# A nanobody against ribosomal protein uS19

The target was uS19, a protein of the small ribosomal subunit of Latilactobacillus sakei subsp. sakei. The site comprised a helix near its N-terminus, the flanking loops, and a short helical segment farther along the chain.

Target sequence: MSRSLKKGPFADAHLLNKIEAQADSEKKQVIKTWSRRSTIFPSFIGYTIAVYDGRKHVPVFISDDMVGHKLGEFVPTRTFHGHGNDDKKTKAR

Starting nanobody (VHH): QLQLVESGGGLVQAGGSMRLSCAASRNIEKSLVGWHRQAPGKQRELVAKIIGSVILYADSVKGRFTISRDNTKNTVYLQMNSLKVEDTAVYYCAAFPYVEVKRYWGQGTQVTVSS

This is the structural model for those sequences.
Amino acid sequence: MSRSLKKGPFADAHLLNKIEAQADSEKKQVIKTWSRRSTIFPSFIGYTIAVYDGRKHVPVFISDDMVGHKLGEFVPTRTFHGHGNDDKKTKAR
Amino acid sequence: QLQLVESGGGLVQAGGSMRLSCAASRNIEKSLVGWHRQAPGKQRELVAKIIGSVILYADSVKGRFTISRDNTKNTVYLQMNSLKVEDTAVYYCAAFPYVEVKRYWGQGTQVTVSS
Repeated sequence: MSRSLKKGPFADAHLLNKIEAQADSEKKQVIKTWSRRSTIFPSFIGYTIAVYDGRKHVPVFISDDMVGHKLGEFVPTRTFHGHGNDDKKTKAR
Repeated sequence: QLQLVESGGGLVQAGGSMRLSCAASRNIEKSLVGWHRQAPGKQRELVAKIIGSVILYADSVKGRFTISRDNTKNTVYLQMNSLKVEDTAVYYCAAFPYVEVKRYWGQGTQVTVSS
């Protein structure tokens, strides 16, 4: 097994690309992402990142005390099946 | 702070090859790194970049240019093949460390492709 945690913290390339693309901008546009697994790096501070929770993108403002955590830690997942008893396709078991 | 120094530019005939190097003053493994270029009278444009394990190229250079890096030497490379006159520009190395809020630029190296 050659997979190693020594690659360090992970962030999706598409997220890093969007961060870098706006680094010189006066105003930061909200960045949508599905990447709950990405680590918050210092370069993310001051952005609002809208993270998917299974139903919608939830905006999260990034502050310095969040660095090192994963984005998903600030956005609880939502049950995609609902609590429903309202759809003929839904299985209640 | 991070210093970037480009080298390897110069004059080359069309169809030729050239390799640019960018030496960083400290480790850049945890950085988005790349090459940009600016031709006279034009805006600076992305040529290629490395984001972790992902490499992106501008459409105009795909198949002709290859970006790479050697983390043991803190160096980023741009191998340029099948050069065209349109590739004439000042080429800039860039680094955006993930742990900082700032992008760093080199001073640039001139590449001139003659017909």

Residues are numbered sequentially along each chain, rather than by an antibody scheme. All structures and changes in binding were computed predictions, not measurements. Each mutant was compared with its parent, the best design up to that point.

## The acidic end of the helix

The first mutant carried R103Y in the binder's CDR3 loop. The arginine had formed salt bridges with target E20 and D24, while also lying against E20 and hydrogen bonding to its backbone. The mutant was predicted to underperform the parent. It could not be placed reliably on the target, but removing a positive charge beside two carboxylates was a likely cost.

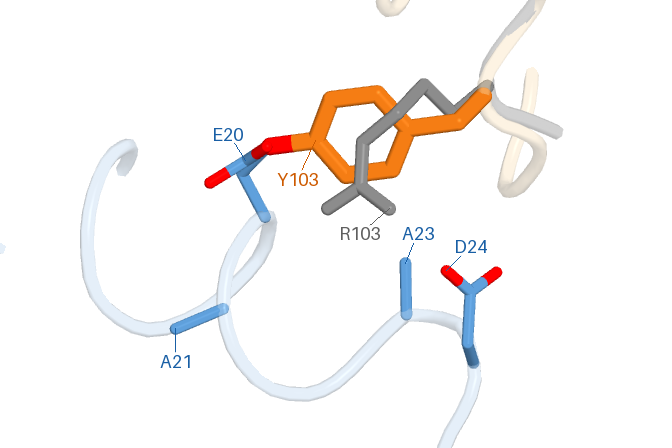
R103Y overlaid on the parent's pose near target E20, A23 and D24, with the old side chain gray, the new one orange and target residues blue. The close-ups each come from a single predicted structure, whose polar contacts are dashed; the text goes by what most predictions agree on, which may be fewer bonds.

In CDR1, L32H replaced a leucine that rested against target E20. The edit rendered the binder less sticky in the prediction. Its binding geometry was uncertain, though a rigid, polar ring may have been a poor substitute for an aliphatic side chain. The starting design remained the parent.

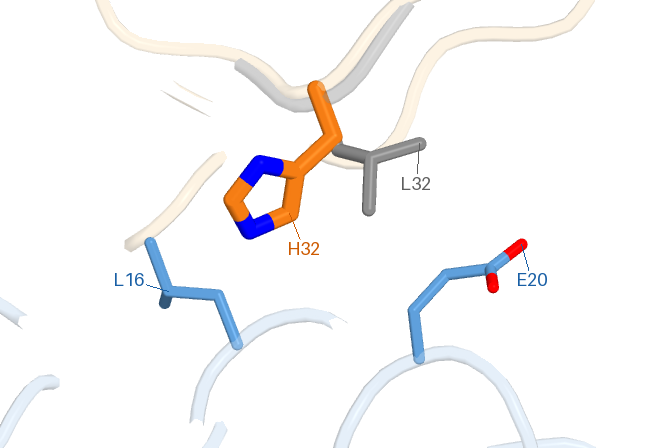
L32H overlaid on the parent's pose, beside target L16 and E20.

## The start of the helix and the neighboring segment

V54Y enlarged a CDR2 residue whose only target contact was A13. This mutant looked like a far better binder in the model and became the parent. The tyrosine kept A13, extended over H14 and N17, and hydrogen bonded to N17. In CDR3, binder V99 shifted from target P42 to F41, and binder V101 took up P42. The gain probably came from a ring that covered helix surface beyond the reach of valine, together with the added hydrogen bond.

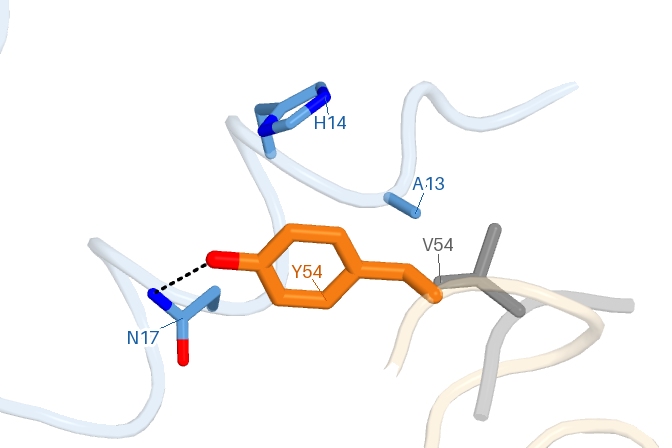
V54Y with target A13, H14 and N17.

V101T exchanged a methyl group for a hydroxyl in the residue now touching target P42. The mutant showed better predicted binding, and the edit was carried forward. Threonine touched the same proline, so the contacts did not explain the gain.

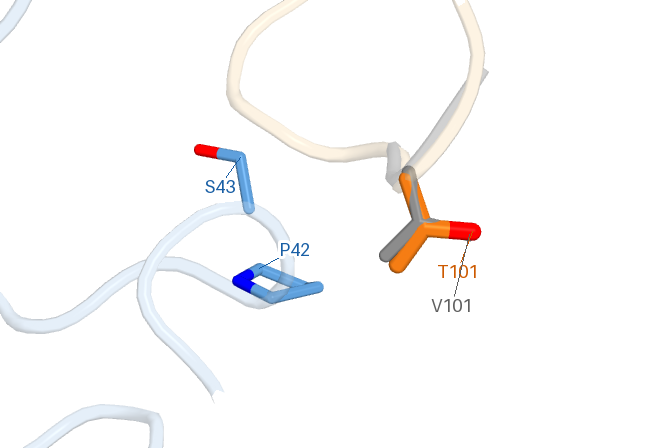
V101T beside target P42 and S43.

## The surface around target L16

The next mutant shortened two side chains with L32V and I51V. Binder L32 had touched target E20, while I51 in CDR2 lay against A13 and L16. Following these edits, the complex showed improved computed binding, and both were kept. V32 touched L16 as well as E20, and V51 retained both partners. Smaller aliphatic groups may have let the helix settle more snugly, although neither edit could be credited alone.

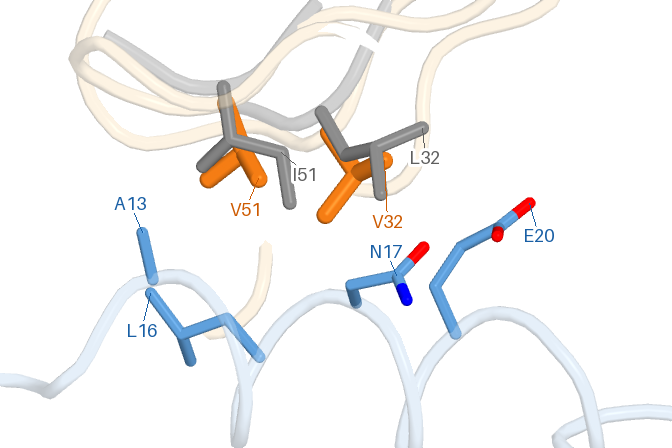
L32V and I51V with target A13, L16, N17 and E20.

Y98D altered a CDR3 tyrosine that nestled against target L16 and F41 and hydrogen bonded to S43 through its backbone. The mutant was predicted to fall far short of the parent, and no dependable pose emerged. Aspartate had the same backbone groups to offer, but it probably left a nonpolar patch uncovered and brought a charge close to it.

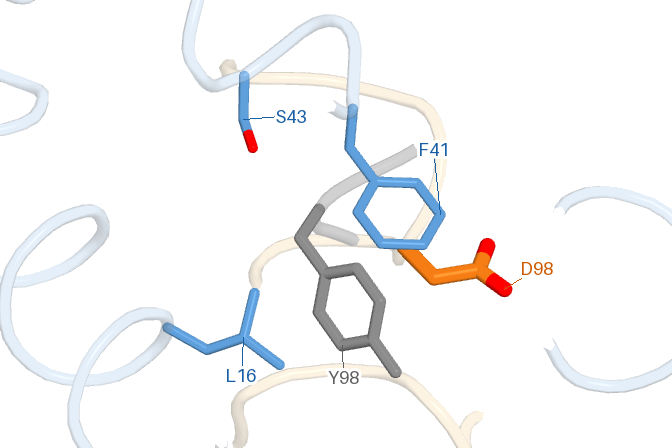
Y98D overlaid on the parent's pose, near target L16, F41 and S43.

V32P put proline in place of the valine touching target L16 and E20. This made the modelled binder far less sticky. Proline kept both contacts, but binder Y54 lost its hydrogen bond to target N17. Because proline restricts the backbone and lacks an amide hydrogen, it may have distorted the binding surface beyond its own position.

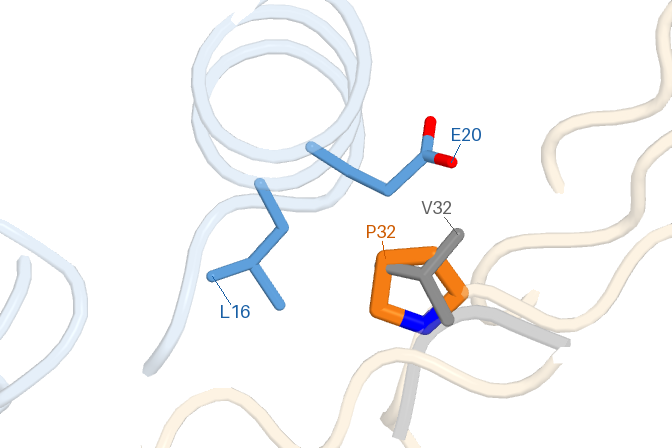
V32P beside target L16 and E20.

## The salt bridges to target E20 and D24

K49L and R103K were made together. Binder K49, in CDR2, had hydrogen bonded to the side chain and backbone of target N17 and paired with E20, while R103 bridged E20 and D24. In the prediction, this looked like a far worse binder than the parent, and its contacts could not be assigned with confidence. Leucine could not supply lysine's polar bonds, and lysine kept arginine's charge without its broad guanidinium group, so either edit could have contributed.

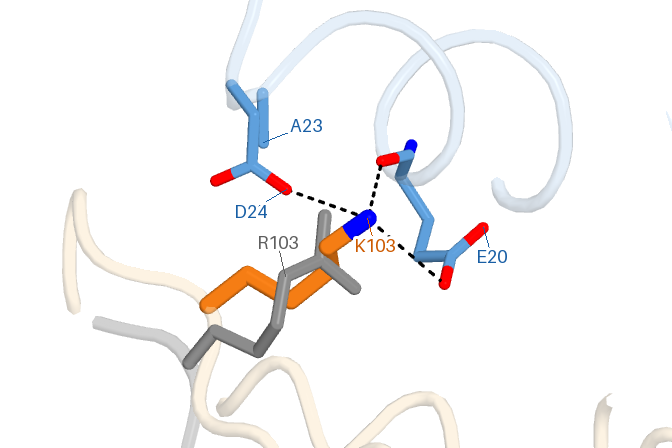
The R103K edit of the pair, with target E20, A23 and D24.

R103T alone placed a short, neutral side chain where arginine had reached target E20 and D24. The mutant showed poorer computed binding. Threonine made no lasting contact with the target, suggesting that it lacked both the length and the charge to engage these acids.

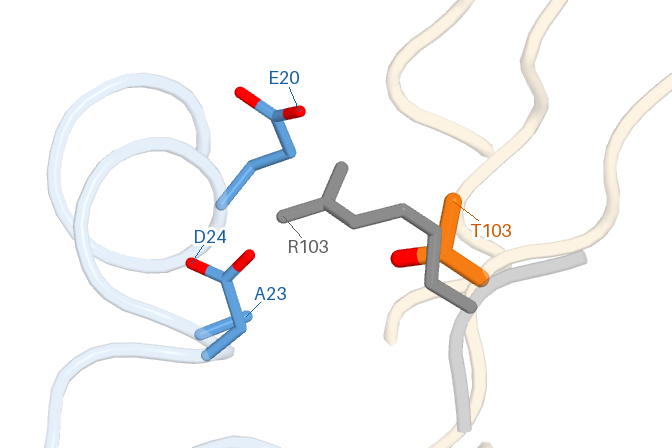
R103T near target E20, A23 and D24.

## The middle of the helix face

V32K and Y98H changed two binder neighbors of target L16. V32 had also touched E20, and Y98 had engaged F41 and S43. Following the edits, predicted binding was greatly impaired, and the arrangement of the complex was unresolved. A long, charged side chain and a smaller, more polar ring both seemed ill suited to the surface around L16, but their effects could not be separated.

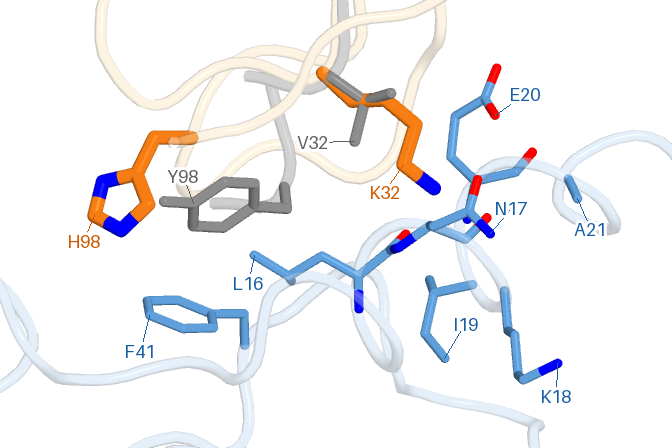
V32K and Y98H overlaid on the parent's pose, with target L16 through A21 and F41.

V51Y introduced an aromatic ring where valine met target A13 and L16. The mutant was predicted to underperform the parent by a wide margin. Tyrosine kept both partners, and binder Y98 gained a contact with target A11, so the contacts alone did not account for the loss. One possibility was that fitting the ring into a space suited to valine or isoleucine caused strain.

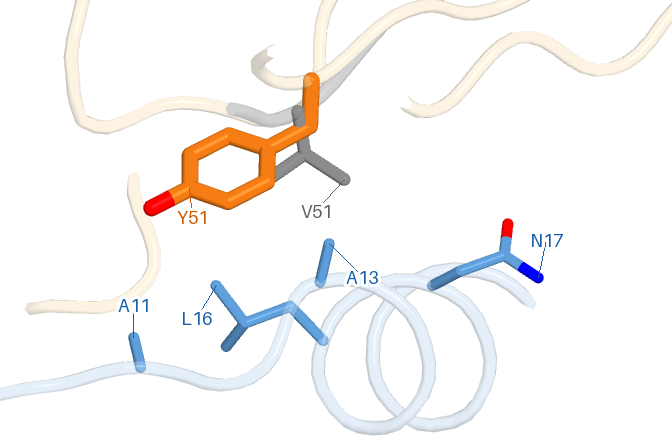
V51Y among target A11, A13, L16 and N17.

V32Y made the same exchange at the valine touching target L16 and E20. It left the binder far less sticky in the model. The tyrosine retained those contacts and reached target S43, forming a hydrogen bond. Elsewhere, however, binder V51 lost target A13, binder F96 lost target I19, and binder Y54 lost its hydrogen bond to target N17. The bulky ring probably wedged the surfaces apart, gaining a local bond at the expense of the wider fit.

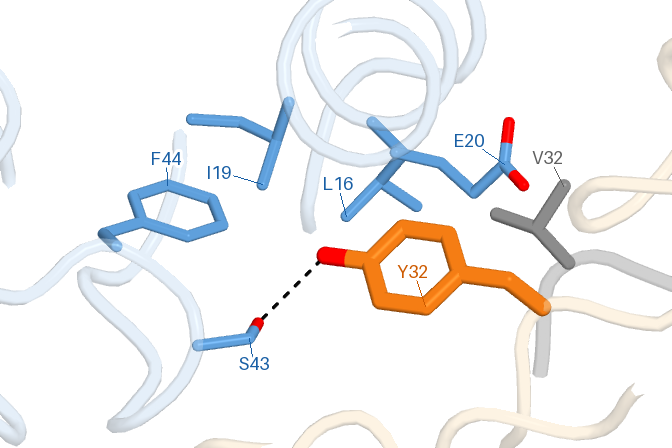
V32Y with target L16, I19, E20, S43 and F44.

## The polar residues from target N17 to D24

R103Y was then made in the current parent, again replacing the arginine paired with target E20 and D24. The mutant looked like a worse binder in the prediction. This time the tyrosine could be located, lying against E20 and A23 and hydrogen bonding to E20. These neutral contacts apparently did not compensate for the salt bridges.

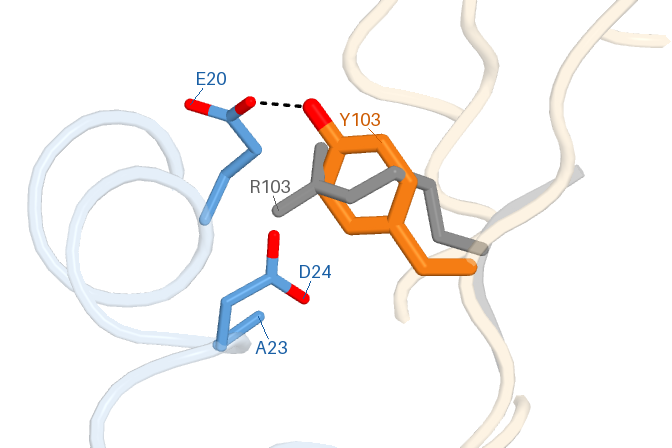
R103Y beside target E20, A23 and D24.

K49H and R103H placed histidine at both positions that formed salt bridges with target E20, the first of which also bonded to N17 and the second to D24. The mutant showed far poorer predicted binding and had no well-defined pose. Histidine is shorter than either original residue and mostly uncharged at neutral pH, so E20 was probably left without a charged partner.

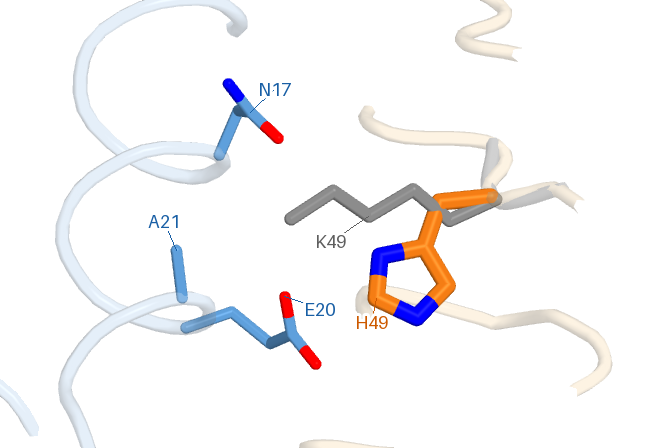
The K49H edit of the pair, overlaid on the parent's pose near target N17, E20 and A21.

## The patch around target F41

F96L and V99L both lay in CDR3. Binder F96 had spanned target I19, E20, A23 and S43, while V99 touched F41. Following these edits, the complex showed severely impaired binding in the calculation, with no trustworthy placement of the binder. Both positions stayed nonpolar, which suggested that shape mattered, whether through loss of the flat ring at 96 or added bulk at 99.

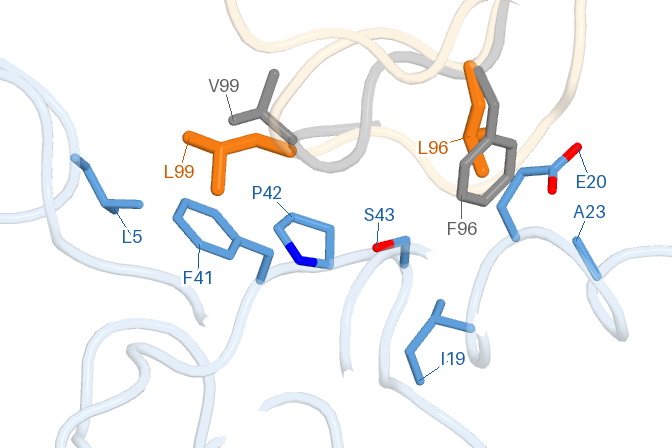
F96L and V99L overlaid on the parent's pose, near target I19, E20, A23 and F41 through S43.

K49T and Y98F shortened the lysine bonded to target N17 and E20 and removed the hydroxyl from the ring against L16 and F41. The mutant was predicted to perform far below the parent, and its contacts remained uncertain. Phenylalanine could in principle preserve both the ring packing and the backbone bonds to target S43. That made K49T the likelier cause, although Y98F was never tested alone.

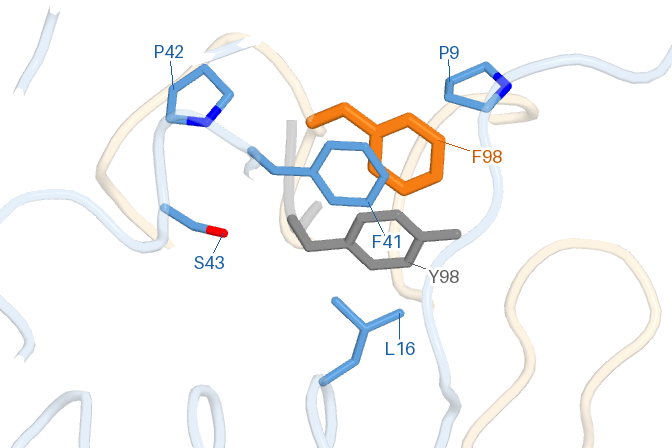
The Y98F edit of the pair, with target P9, L16, F41, P42 and S43.

## The neighborhood of target N17

K49E reversed the charge of the lysine linking target N17 and E20. This single edit rendered the modelled binder far less sticky. No reliable pose was obtained, but a glutamate here would be expected to repel E20 where lysine had attracted it. The result was consistent with all the paired edits that had removed K49.

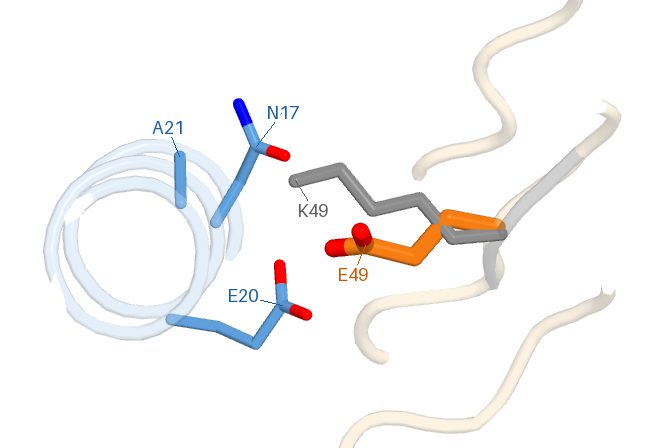
K49E overlaid on the parent's pose, beside target N17, E20 and A21.

Y54I was combined with K102W. In this parent, binder Y54 covered target H14 and N17 and hydrogen bonded to N17, whereas K102 in CDR3 had no persistent target contact. The mutant looked like a far worse binder in the prediction, and its position on the target was unclear. Isoleucine, like the original valine, lacked tyrosine's reach and hydroxyl, although the large tryptophan might also have disturbed CDR3.

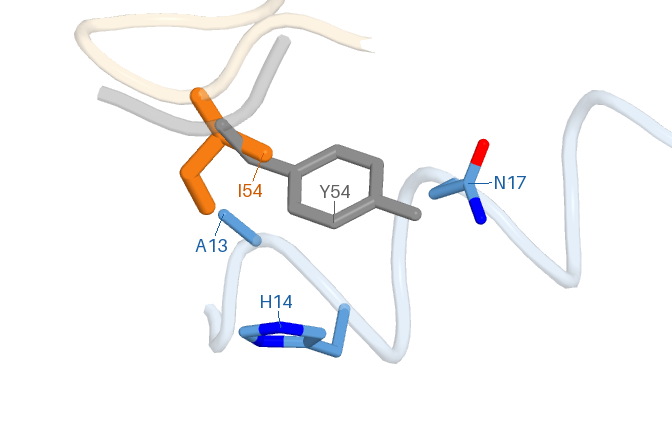
The Y54I edit of the pair, overlaid on the parent's pose near target A13, H14 and N17.

## The interface as a whole

The best design carried L32V, I51V, V54Y and V101T. It had a confidently modelled interface and was predicted to bind far better than the starting nanobody.

Final sequence: QLQLVESGGGLVQAGGSMRLSCAASRNIEKSVVGWHRQAPGKQRELVAKIVGSYILYADSVKGRFTISRDNTKNTVYLQMNSLKVEDTAVYYCAAFPYVETKRYWGQGTQVTVSS

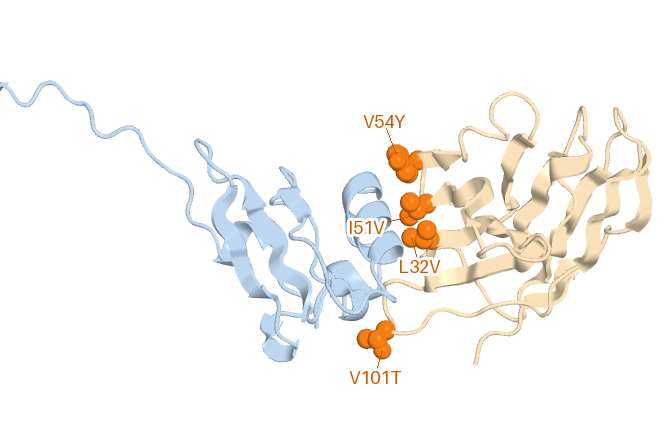
The whole final complex, with the target pale blue, the binder pale orange and side chains that differ from the start as orange spheres.

Along the target helix, the predictions favored long, positively charged binder side chains: lysine at 49 for N17 and E20, and arginine at 103 for E20 and D24. They favored tyrosine at binder position 54, over target H14 and N17, and compact aliphatic residues at 32 and 51, against target L16.

In the preferred CDR3, the aromatic residues F96 and Y98 linked that helix to the target segment from F41 to S43. Binder V99 met target F41, threonine was preferred to valine at 101 beside target P42, and the backbones of binder Y98 and E100 hydrogen bonded to target S43.

The predictions argued against tyrosine at binder position 51, bulky residues or proline at 32, acids at 49 or 98, and loss of the positive charge at 103. Less directly, the paired edits cautioned against a neutral residue at 49 or giving up the ring at 96. Added bulk appeared useful where it reached uncovered target surface and left the rest of the fit intact.